Thioredoxin is a small redox protein that reduces disulfide bonds in other proteins. The site addressed here spanned a stretch of beta strand, the helices beside it and the nearby loops, a surface that mixed hydrophobic side chains with polar and charged ones.

Target sequence: MAVVELNKESFQKTVTGSDFVIVDFWAPWCGPCRSFAPTYEKVSDDHPNIIFAKVNTEEEREIAQYFQIRSIPTLMIFRENVIIFNQPGALPEGSFRELVQKAGELDMVEVHKQIKEENNST

The starting binder, an antibody Fv: VH: QVQLVQSGAEVKKPGASVKVSCKAFGYTFELYMIHWVRQAPGQGLEWVGWIQPMIGDTRYAQKFQGRVTMTRDTSISTAYMELSRLRSDDTAVYYCARPLNFFQEDVLAYWGQGTMVTVSS VL: DIQMTQSPSSVSASVGDRVTIACQASQSVGSSLNWYQQRPGKAPQLLIYKASTLQSGVPSRFSGSGSGTDFTLTINSLQPEDFATYYCQQTLSYPTTFGGGTKLEIK

Here is the predicted structure of the unmutated complex.
């Protein structure tokens, strides 16, 4: 199974244990979430070295609150334990594949430098 | 230090188009949305839309749908907003702004200096 | 669209005064409410986000409160640099919308 369902116990371990994690925040009642799910799974099959995860925001309210999820679906991408993408809404397959490619191409040395500088800003 | 620097003031006639630029400094341009917000003289703030520079995805307020186009050039860390079929009530200062962080993507923490667009006959 | 109504539209006050500015949403926005300060001829500056979280570098005399539909910005002990226009913004739903502004003037 390419898509991993996360809960309170597994979330932190999964996100910190890999250098490339994508998370789909969703809920069963959300029509657009259900329409996106086949695309998410299809793309995950082409990237076995990336963790494609999902979080059911109805069951994992503490995780959703921690990340301040205010609409669903929301896509979040972690690279090397840093969030590099957080956007509400589903994406068409072509856009989602482009996103995955571009997230993988980021200069993570520069990203870490920039995040460190923002955390130290006055 | 995060900084957004916008192109200079423009005077346009009704029916023309305007393209405003916003060059980003001090951060990885692809990571954060760029919002556009306008302010008519003596008036409040009005959200126009955003662009996500990594993939070029956009969202526009319905009021501007069909007249606004947001683009970017990641090689020079620059976002653009083009507004077409200008009317006199499009006269405003147009701001670009960047979110505070990834968790508050609509919380506008860093602003450009603004670009005055005047539409008059 | 969620309409944001600010009151008063203007207020006159003296240095050292305490001022409160109200913002009302046409429907609940939870805590998805921000406050901005705009000095004449300048871009807006973020003061408060999530109703009550103070932005880094903003003086502690500024505070925000409220949830749902009714929100308040409080400025304790006004300083000369606080004379500006203040805007609230809801970020619960698109289009994100701003209040009409409250102009704070020197008395």
């Amino acid at each position: 199974m390419a898509v991993v369902e996360l809960n309170k116990e597994s979330f932190q371990k999964t996100v910190t244990g890999s250098d490339f994690v994508i998370v789909d925040f969703w809920a069963p009642w959300c029509g657009p979430c259900r329409s996106f799910a086949p695309t998410y799974e299809k793309v995950s099959d082409d990237h076995p070295n990336i963790i494609f995860a999902k979080v059911n925001t109805e069951e994992e309210r503490e995780i959703a609150q921690y990340f301040q999820i205010r609409s669903i679906p929301t896509l979040m991408i972690f690279r090397e334990n840093v969030i590099i993408f957080n956007q509400p809404g589903a994406l068409p397959e072509g856009s989602f594949r482009e996103l995955v490619q571009k997230a993988g191409e980021l200069d993570m040395v520069e990203v870490h430098k920039q995040i460190k500088e923002e955390n130290n800003s006055t | 230090q995060v900084q957004l620097v916008q192109s200079g003031a423009e005077v346009k006639k009704p029916g023309a188009s305007v393209k405003v630029s916003c060059k980003a400094f001090g951060y990885t341009f692809e990571l954060y949305m760029i919002h556009w917000v306008r302010q008519a003289p003596g008036q409040g703030l009005e959200w126009v839309g955003w662009i996500q520079p990594m993939i070029g995805d956009t969202r526009y307020a319905q009021k501007f749908q069909g007249r606004v186009t947001m683009t970017r050039d990641t090689s020079i860390s620059t976002a653009y907003m083009e507004l077409s079929r200008l009317r006199s009530d499009d006269t405003a200062v147009y701001y670009c702004a960047r979110p505070l962080n990834f968790f508050q993507e609509d919380v506008l923490a860093y602003w450009g200096q603004g670009t005055m667009v005047t539409v008059s006959s | 669209d969620i309409q944001m109504t600010q009151s008063p539209s203007s207020v006159s006050a003296s240095v050292g005064d305490r001022v409160t500015i109200a913002c009302q949403a046409s429907q609940s926005v939870g805590s998805s409410l921000n406050w901005y300060q705009q000095r004449p001829g300048k871009a807006p500056q973020l003061l408060i986000y999530k109703a009550s979280t103070l932005q880094s570098g903003v003086p502690s005399r500024f505070s925000g409160s409220g949830s749902g539909t009714d929100f308040t910005l409080t400025i304790n002990s006004l300083q000369p640099e606080d004379f500006a226009t203040y805007y609230c913004q809801q970020t619960l739903s698109y289009p994100t919308t701003f209040g009409g502004g409250t102009k704070l003037e020197i008395k």

Residues are numbered sequentially along each chain, not by an antibody scheme. Binder residues are marked heavy or light, and all others belong to the target. Every structure and effect below came from computational prediction, and none was confirmed by experiment. Each trial changed the running best, which at first was the starting design.

## Trial 1: heavy I55L

Heavy I55, in CDR-H2, rested against target L91 and the helix residues E98 and L99. Changing it to leucine was predicted to weaken binding. The variant could not be placed reliably on the target. Leucine has the same size as isoleucine but branches farther from the backbone, so shape may have mattered here.

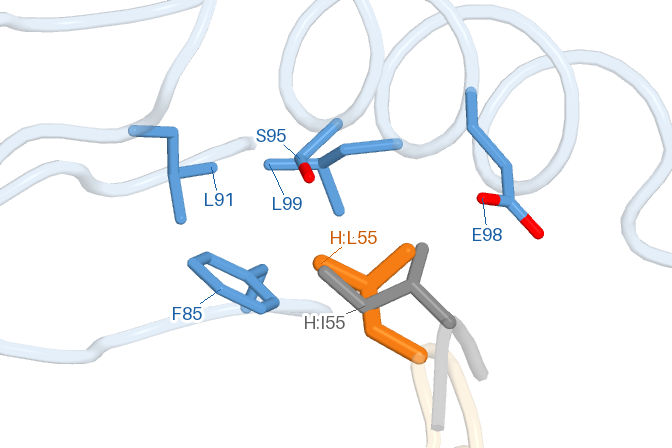
Heavy I55L, with the old side chain in gray, the new one in orange, and target F85, L91, S95, E98 and L99 in blue. In every panel, a dashed line is a polar contact in that particular model; the text goes by what most predictions agree on, which may be fewer bonds.

## Trial 2: heavy I55W

The same isoleucine, beside target L91, E98 and L99, became tryptophan. Predicted binding was weaker than for the starting design. The modelled complex was uncertain, but a broad, rigid ring system plausibly fitted poorly where a compact side chain had been.

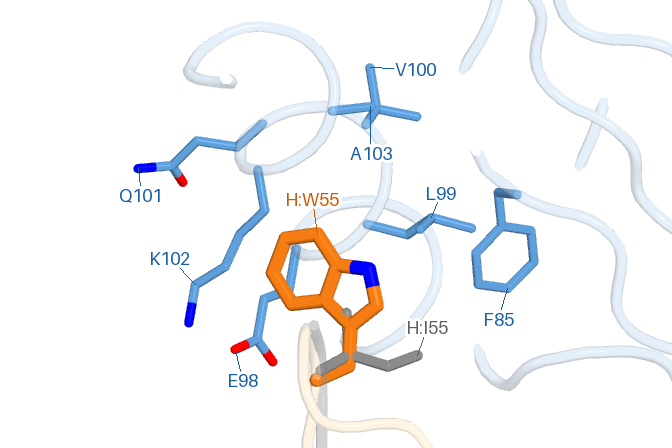
Heavy I55W laid onto the earlier design's pose, near target F85, E98, L99 and K102.

## Trial 3: heavy F102Y

In CDR-H3, heavy F102 lay against the target's strand residues I83 and I84 and made a backbone hydrogen bond to N86. Tyrosine, which adds only a hydroxyl, was predicted to weaken binding. No dependable structure emerged, though a polar group could have been costly to bury beside those isoleucines.

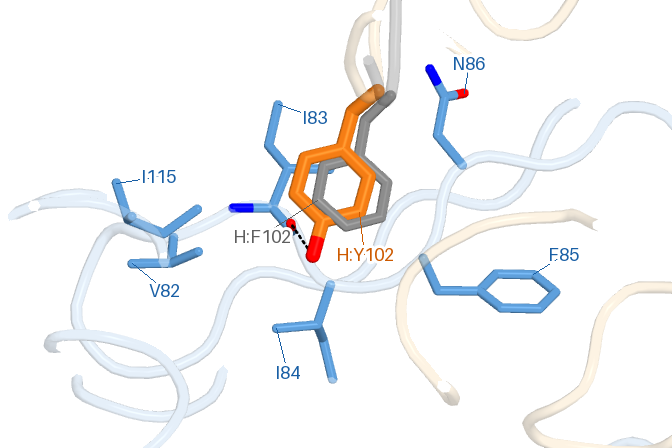
Heavy F102Y with target I83, I84, F85 and N86.

## Trial 4: light S32F

Light S32, in CDR-L1, only grazed the target's loop residue R70. With phenylalanine in its place, predicted binding was stronger, and the mutation joined the running best. The new ring settled against R70. Aromatic rings pair well with arginine's flat, charged end and its aliphatic stem, so the gain probably came from covering surface that serine was too short to reach.

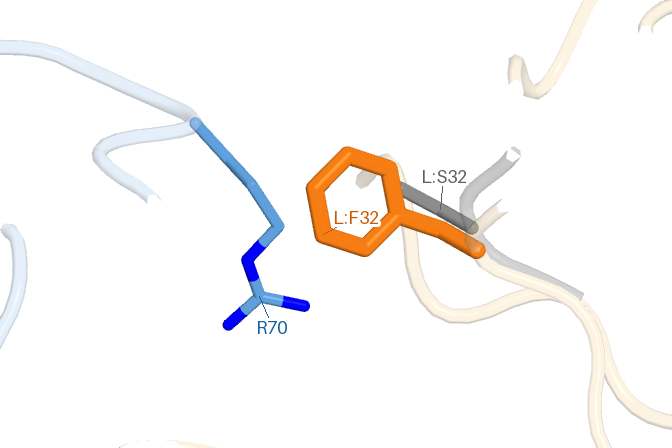
Light S32F beside target R70.

## Trial 5: heavy I55N

On the design now carrying light S32F, asparagine replaced heavy I55 at its contact with target L91, E98 and L99. Predicted binding was far weaker, and the binder's position became uncertain. Asparagine is close to isoleucine in size, but its polar amide was probably a poor partner for the target's leucines.

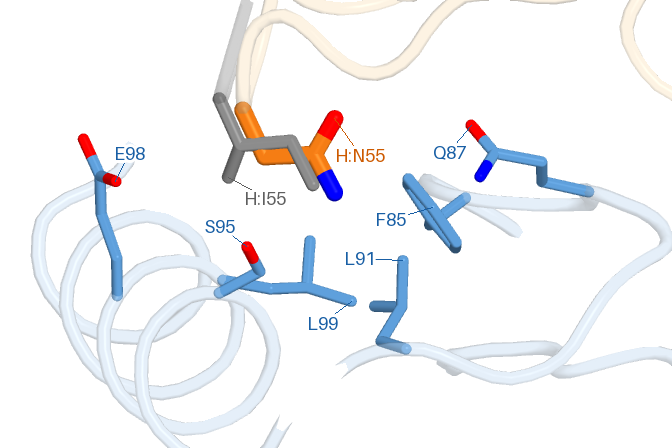
Heavy I55N among target F85, Q87, L91, E98 and L99.

## Trial 6: heavy D57A

Heavy D57, also in CDR-H2, hydrogen-bonded to target Q87 and touched L91. Trimming it to alanine was predicted to weaken binding sharply. The resulting complex was too uncertain to read. A methyl group cannot accept a hydrogen bond from glutamine, so losing that link was a likely cause.

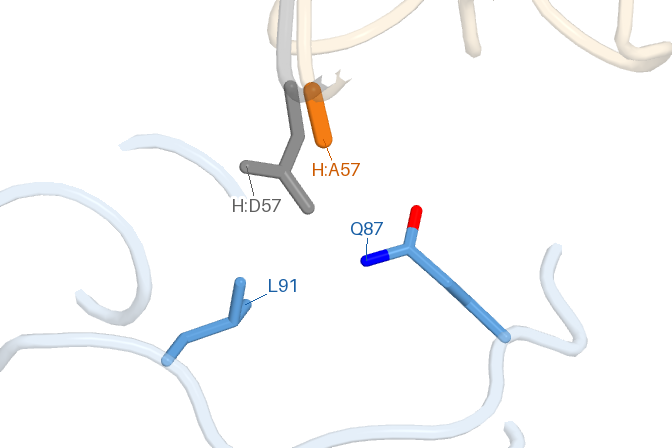
Heavy D57A with target Q87 and L91.

## Trial 7: heavy Q52T

Threonine replaced heavy Q52, a CDR-H2 residue that leaned on F85 in the target's strand. The variant had weaker predicted binding than the running best. The threonine formed a hydrogen bond to target Q87 but gave up the F85 contact, suggesting that glutamine's longer reach was worth more than the new bond.

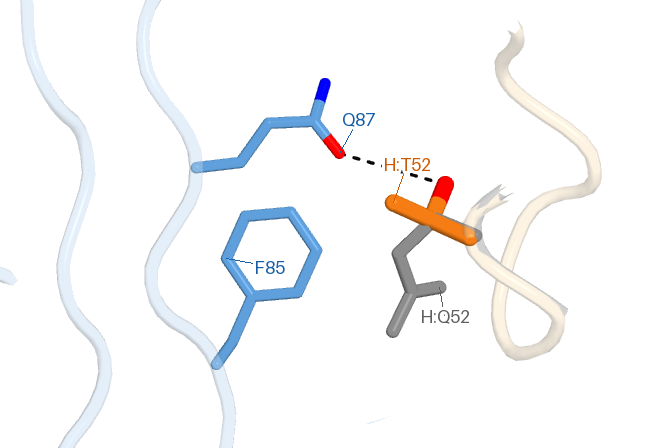
Heavy Q52T with target F85 and Q87.

## Trial 8: heavy I55W

Tryptophan again replaced heavy I55 next to target L91, E98 and L99, this time with light S32F present. Predicted binding was much weaker than for the running best, and again no trustworthy placement emerged. The light-chain mutation apparently did nothing to accommodate extra bulk at this spot.

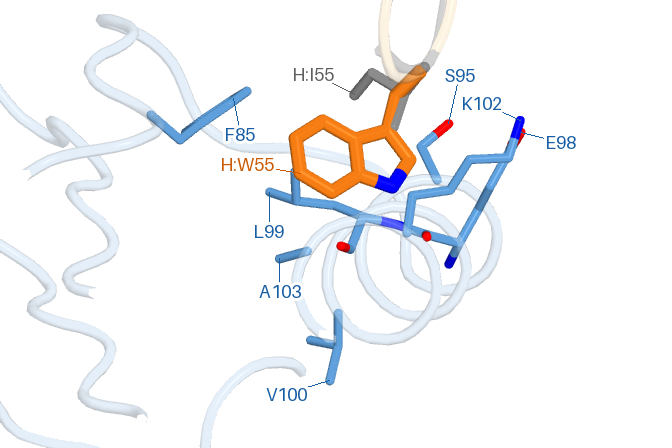
Heavy I55W laid onto the earlier design's pose, near target F85, S95, E98, L99 and K102.

## Trial 9: heavy L31W

Heavy L31, in CDR-H1, nestled among target I84, L106 and V111, where strand, loop and helix met. The change to tryptophan was predicted to weaken binding greatly. Its new contacts could not be established, but the larger side chain may have overfilled this hydrophobic patch.

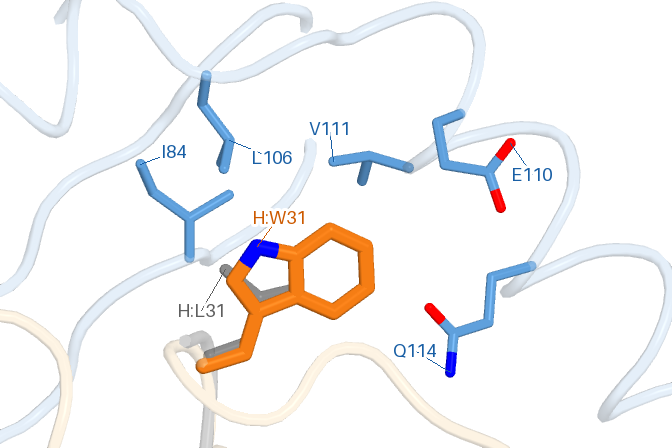
Heavy L31W with target I84, L106, E110, V111 and Q114.

## Trial 10: heavy Q104L

Heavy Q104, in CDR-H3, made a hydrogen bond to the target's loop residue Q68. Leucine there gave weaker predicted binding. It merely brushed Q68, and elsewhere heavy Y32 lost its hydrogen bond to target E118. The simplest reading was that Q68 favored a partner able to hydrogen-bond, which leucine's side chain cannot do.

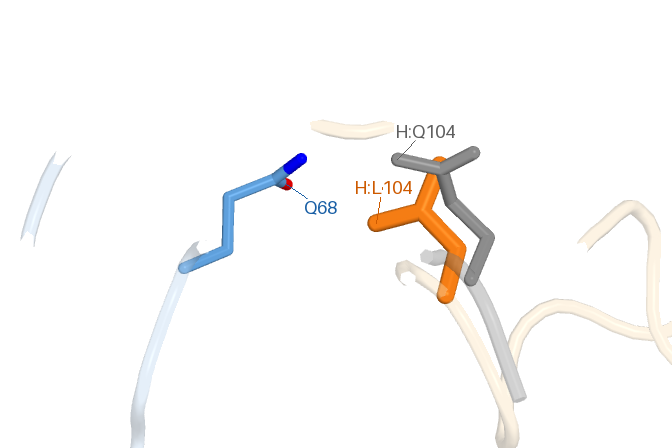
Heavy Q104L beside target Q68.

## Trial 11: heavy I55E

Glutamate took the place of heavy I55 against target L91, E98 and L99. This was predicted to weaken binding severely, and it left the arrangement of the complex in doubt. The carboxylate probably suffered both from its hydrophobic neighbors and from the like charge on E98.

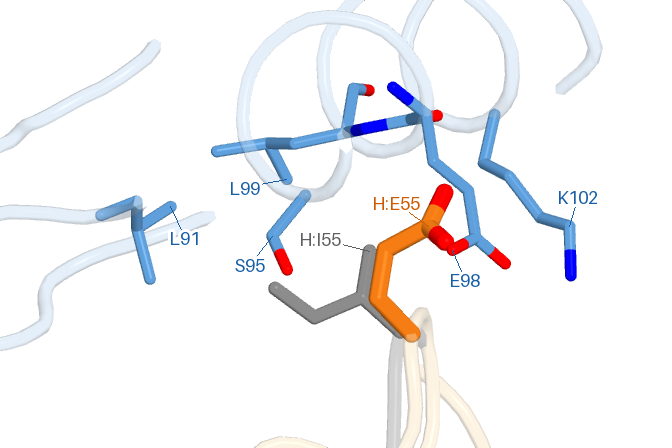
Heavy I55E laid onto the earlier design's pose, near target L91, S95, E98, L99 and K102.

## Trial 12: heavy Y27F

In the running best, heavy Y27 of CDR-H1 made only glancing contact with the target's helix residue Q114. Removing its hydroxyl to give phenylalanine left predicted binding about the same, and the mutation was not kept. The ring sat more fully against Q114, while heavy M54 lost contact with target L106. Those changes may have cancelled, or neither mattered much.

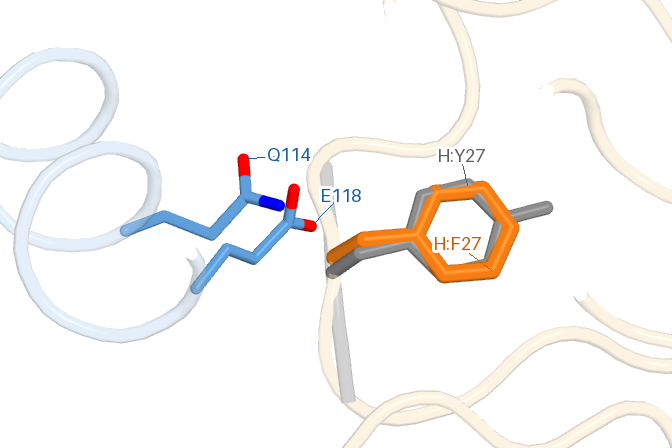
Heavy Y27F with target Q114 and E118.

## Trial 13: heavy F103I

Heavy F103, in CDR-H3, touched target F67 on a helix and I83 on the strand. Swapping it for isoleucine was predicted to strengthen binding greatly, and this variant became the running best.

The isoleucine kept both neighbors and also reached target Q68. Elsewhere, heavy M54 gained a backbone hydrogen bond to target K102, and heavy Y32 lost its bond to E118. The smaller, branched side chain may have let the binder seat better overall. The result also hinted that the heavy Y32 bond was not the main loss in trial 10.

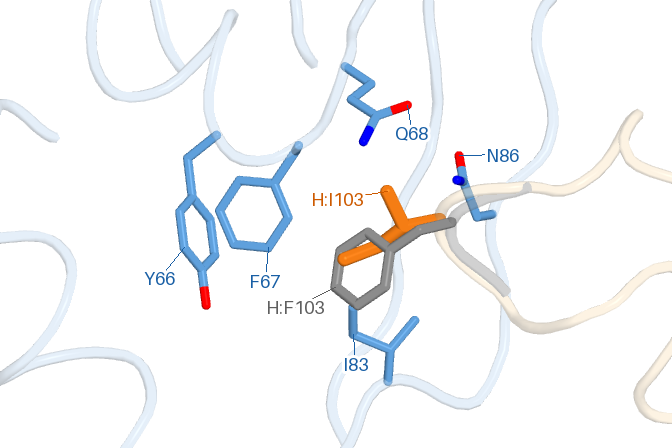
Heavy F103I among target Y66, F67, Q68, I83 and N86.

## Trial 14: heavy F102W

With light S32F and heavy F103I in place, tryptophan replaced heavy F102, which lay across target I83 and I84 and bonded through the backbone to N86. Predicted binding became far weaker. The tryptophan retained I83 and the backbone bond but lost I84, while heavy I55 picked up a contact with target F85. Together with the tyrosine result, this suggested a space closely matched to phenylalanine.

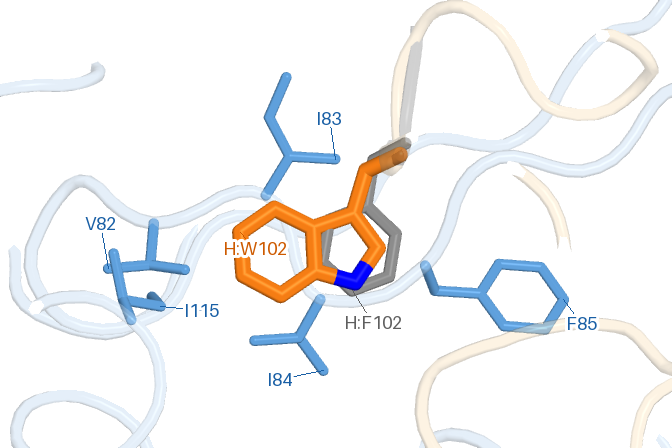
Heavy F102W with target V82, I83, I84, F85 and I115.

## Trial 15: heavy R98I

Heavy R98, at the base of CDR-H3, formed a salt bridge with the target's helix residue E118. An isoleucine here was predicted to weaken binding. It found no consistent partner on the target, and light S56 lost its contact with target T122. The missing charge pair was the likeliest explanation.

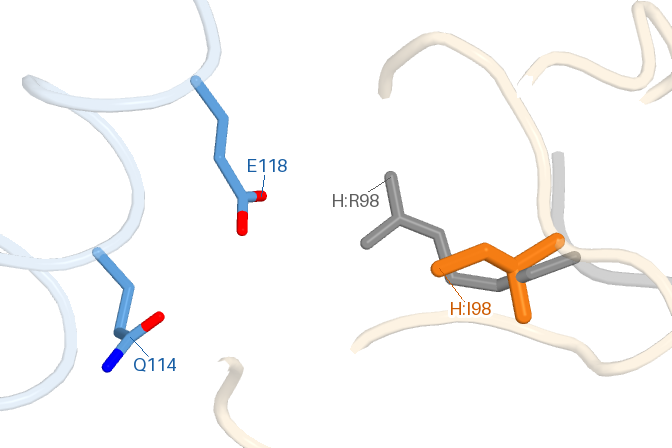
Heavy R98I with target Q114 and E118.

## Trial 16: heavy E105I

Heavy E105, in CDR-H3, formed a salt bridge with target R70. An isoleucine here was predicted to strengthen binding, and the mutation was kept. The new side chain lay against the target's strand residues N86 and P88. Heavy D106 still paired with R70, so the glutamate's charge may have been dispensable, leaving this position more useful for close contact with the strand.

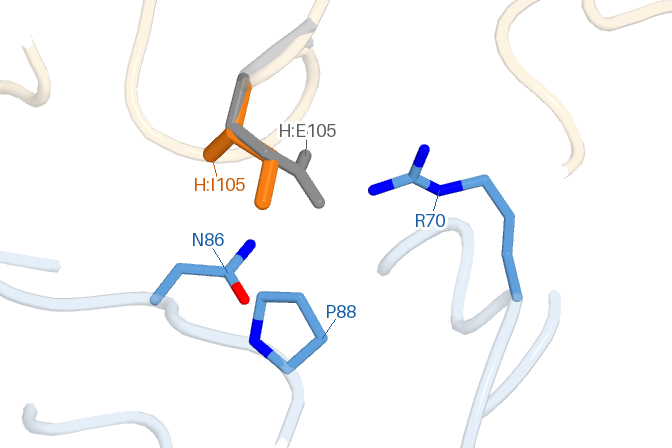
Heavy E105I with target R70, N86 and P88.

## The overall best design

The best design combined light S32F with heavy F103I/E105I. Its predicted binding was far stronger than that of the start, and its interface was modelled with confidence.

Final sequence: VH: QVQLVQSGAEVKKPGASVKVSCKAFGYTFELYMIHWVRQAPGQGLEWVGWIQPMIGDTRYAQKFQGRVTMTRDTSISTAYMELSRLRSDDTAVYYCARPLNFIQIDVLAYWGQGTMVTVSS VL: DIQMTQSPSSVSASVGDRVTIACQASQSVGSFLNWYQQRPGKAPQLLIYKASTLQSGVPSRFSGSGSGTDFTLTINSLQPEDFATYYCQQTLSYPTTFGGGTKLEIK

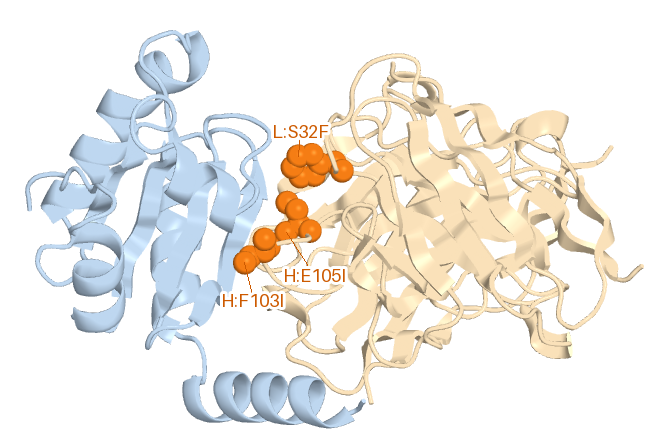
The whole final complex, with the target in pale blue, the binder in pale orange and the side chains that differ from the start as orange spheres.

## What this target wants from a binder

The predictions favored closely fitted hydrophobic side chains along the target's strand and its flanking helices. That meant leucine at heavy 31 near L106 and V111, isoleucine at heavy 55 against L91 and L99, and phenylalanine at heavy 102 over I83 and I84. Isoleucine also suited heavy 103, between F67 and I83, and heavy 105, beside N86 and P88.

Around those contacts, they favored matched polar partners: heavy D57 for target Q87, heavy Q104 for Q68 and heavy R98 for E118. Glutamine was preferred to threonine at heavy 52, next to F85. Target R70 was best served by an aromatic ring at light 32, with heavy D106 supplying the opposite charge. Heavy 27 accepted either tyrosine or phenylalanine.

The predictions argued against tryptophan at heavy 31, 55 or 102, against asparagine or glutamate at heavy 55, and against nonpolar replacements at heavy 57, 98 or 104. Even the conservative heavy I55L and heavy F102Y were disfavored, so at those positions the exact side chain appeared to matter as well as its chemical class.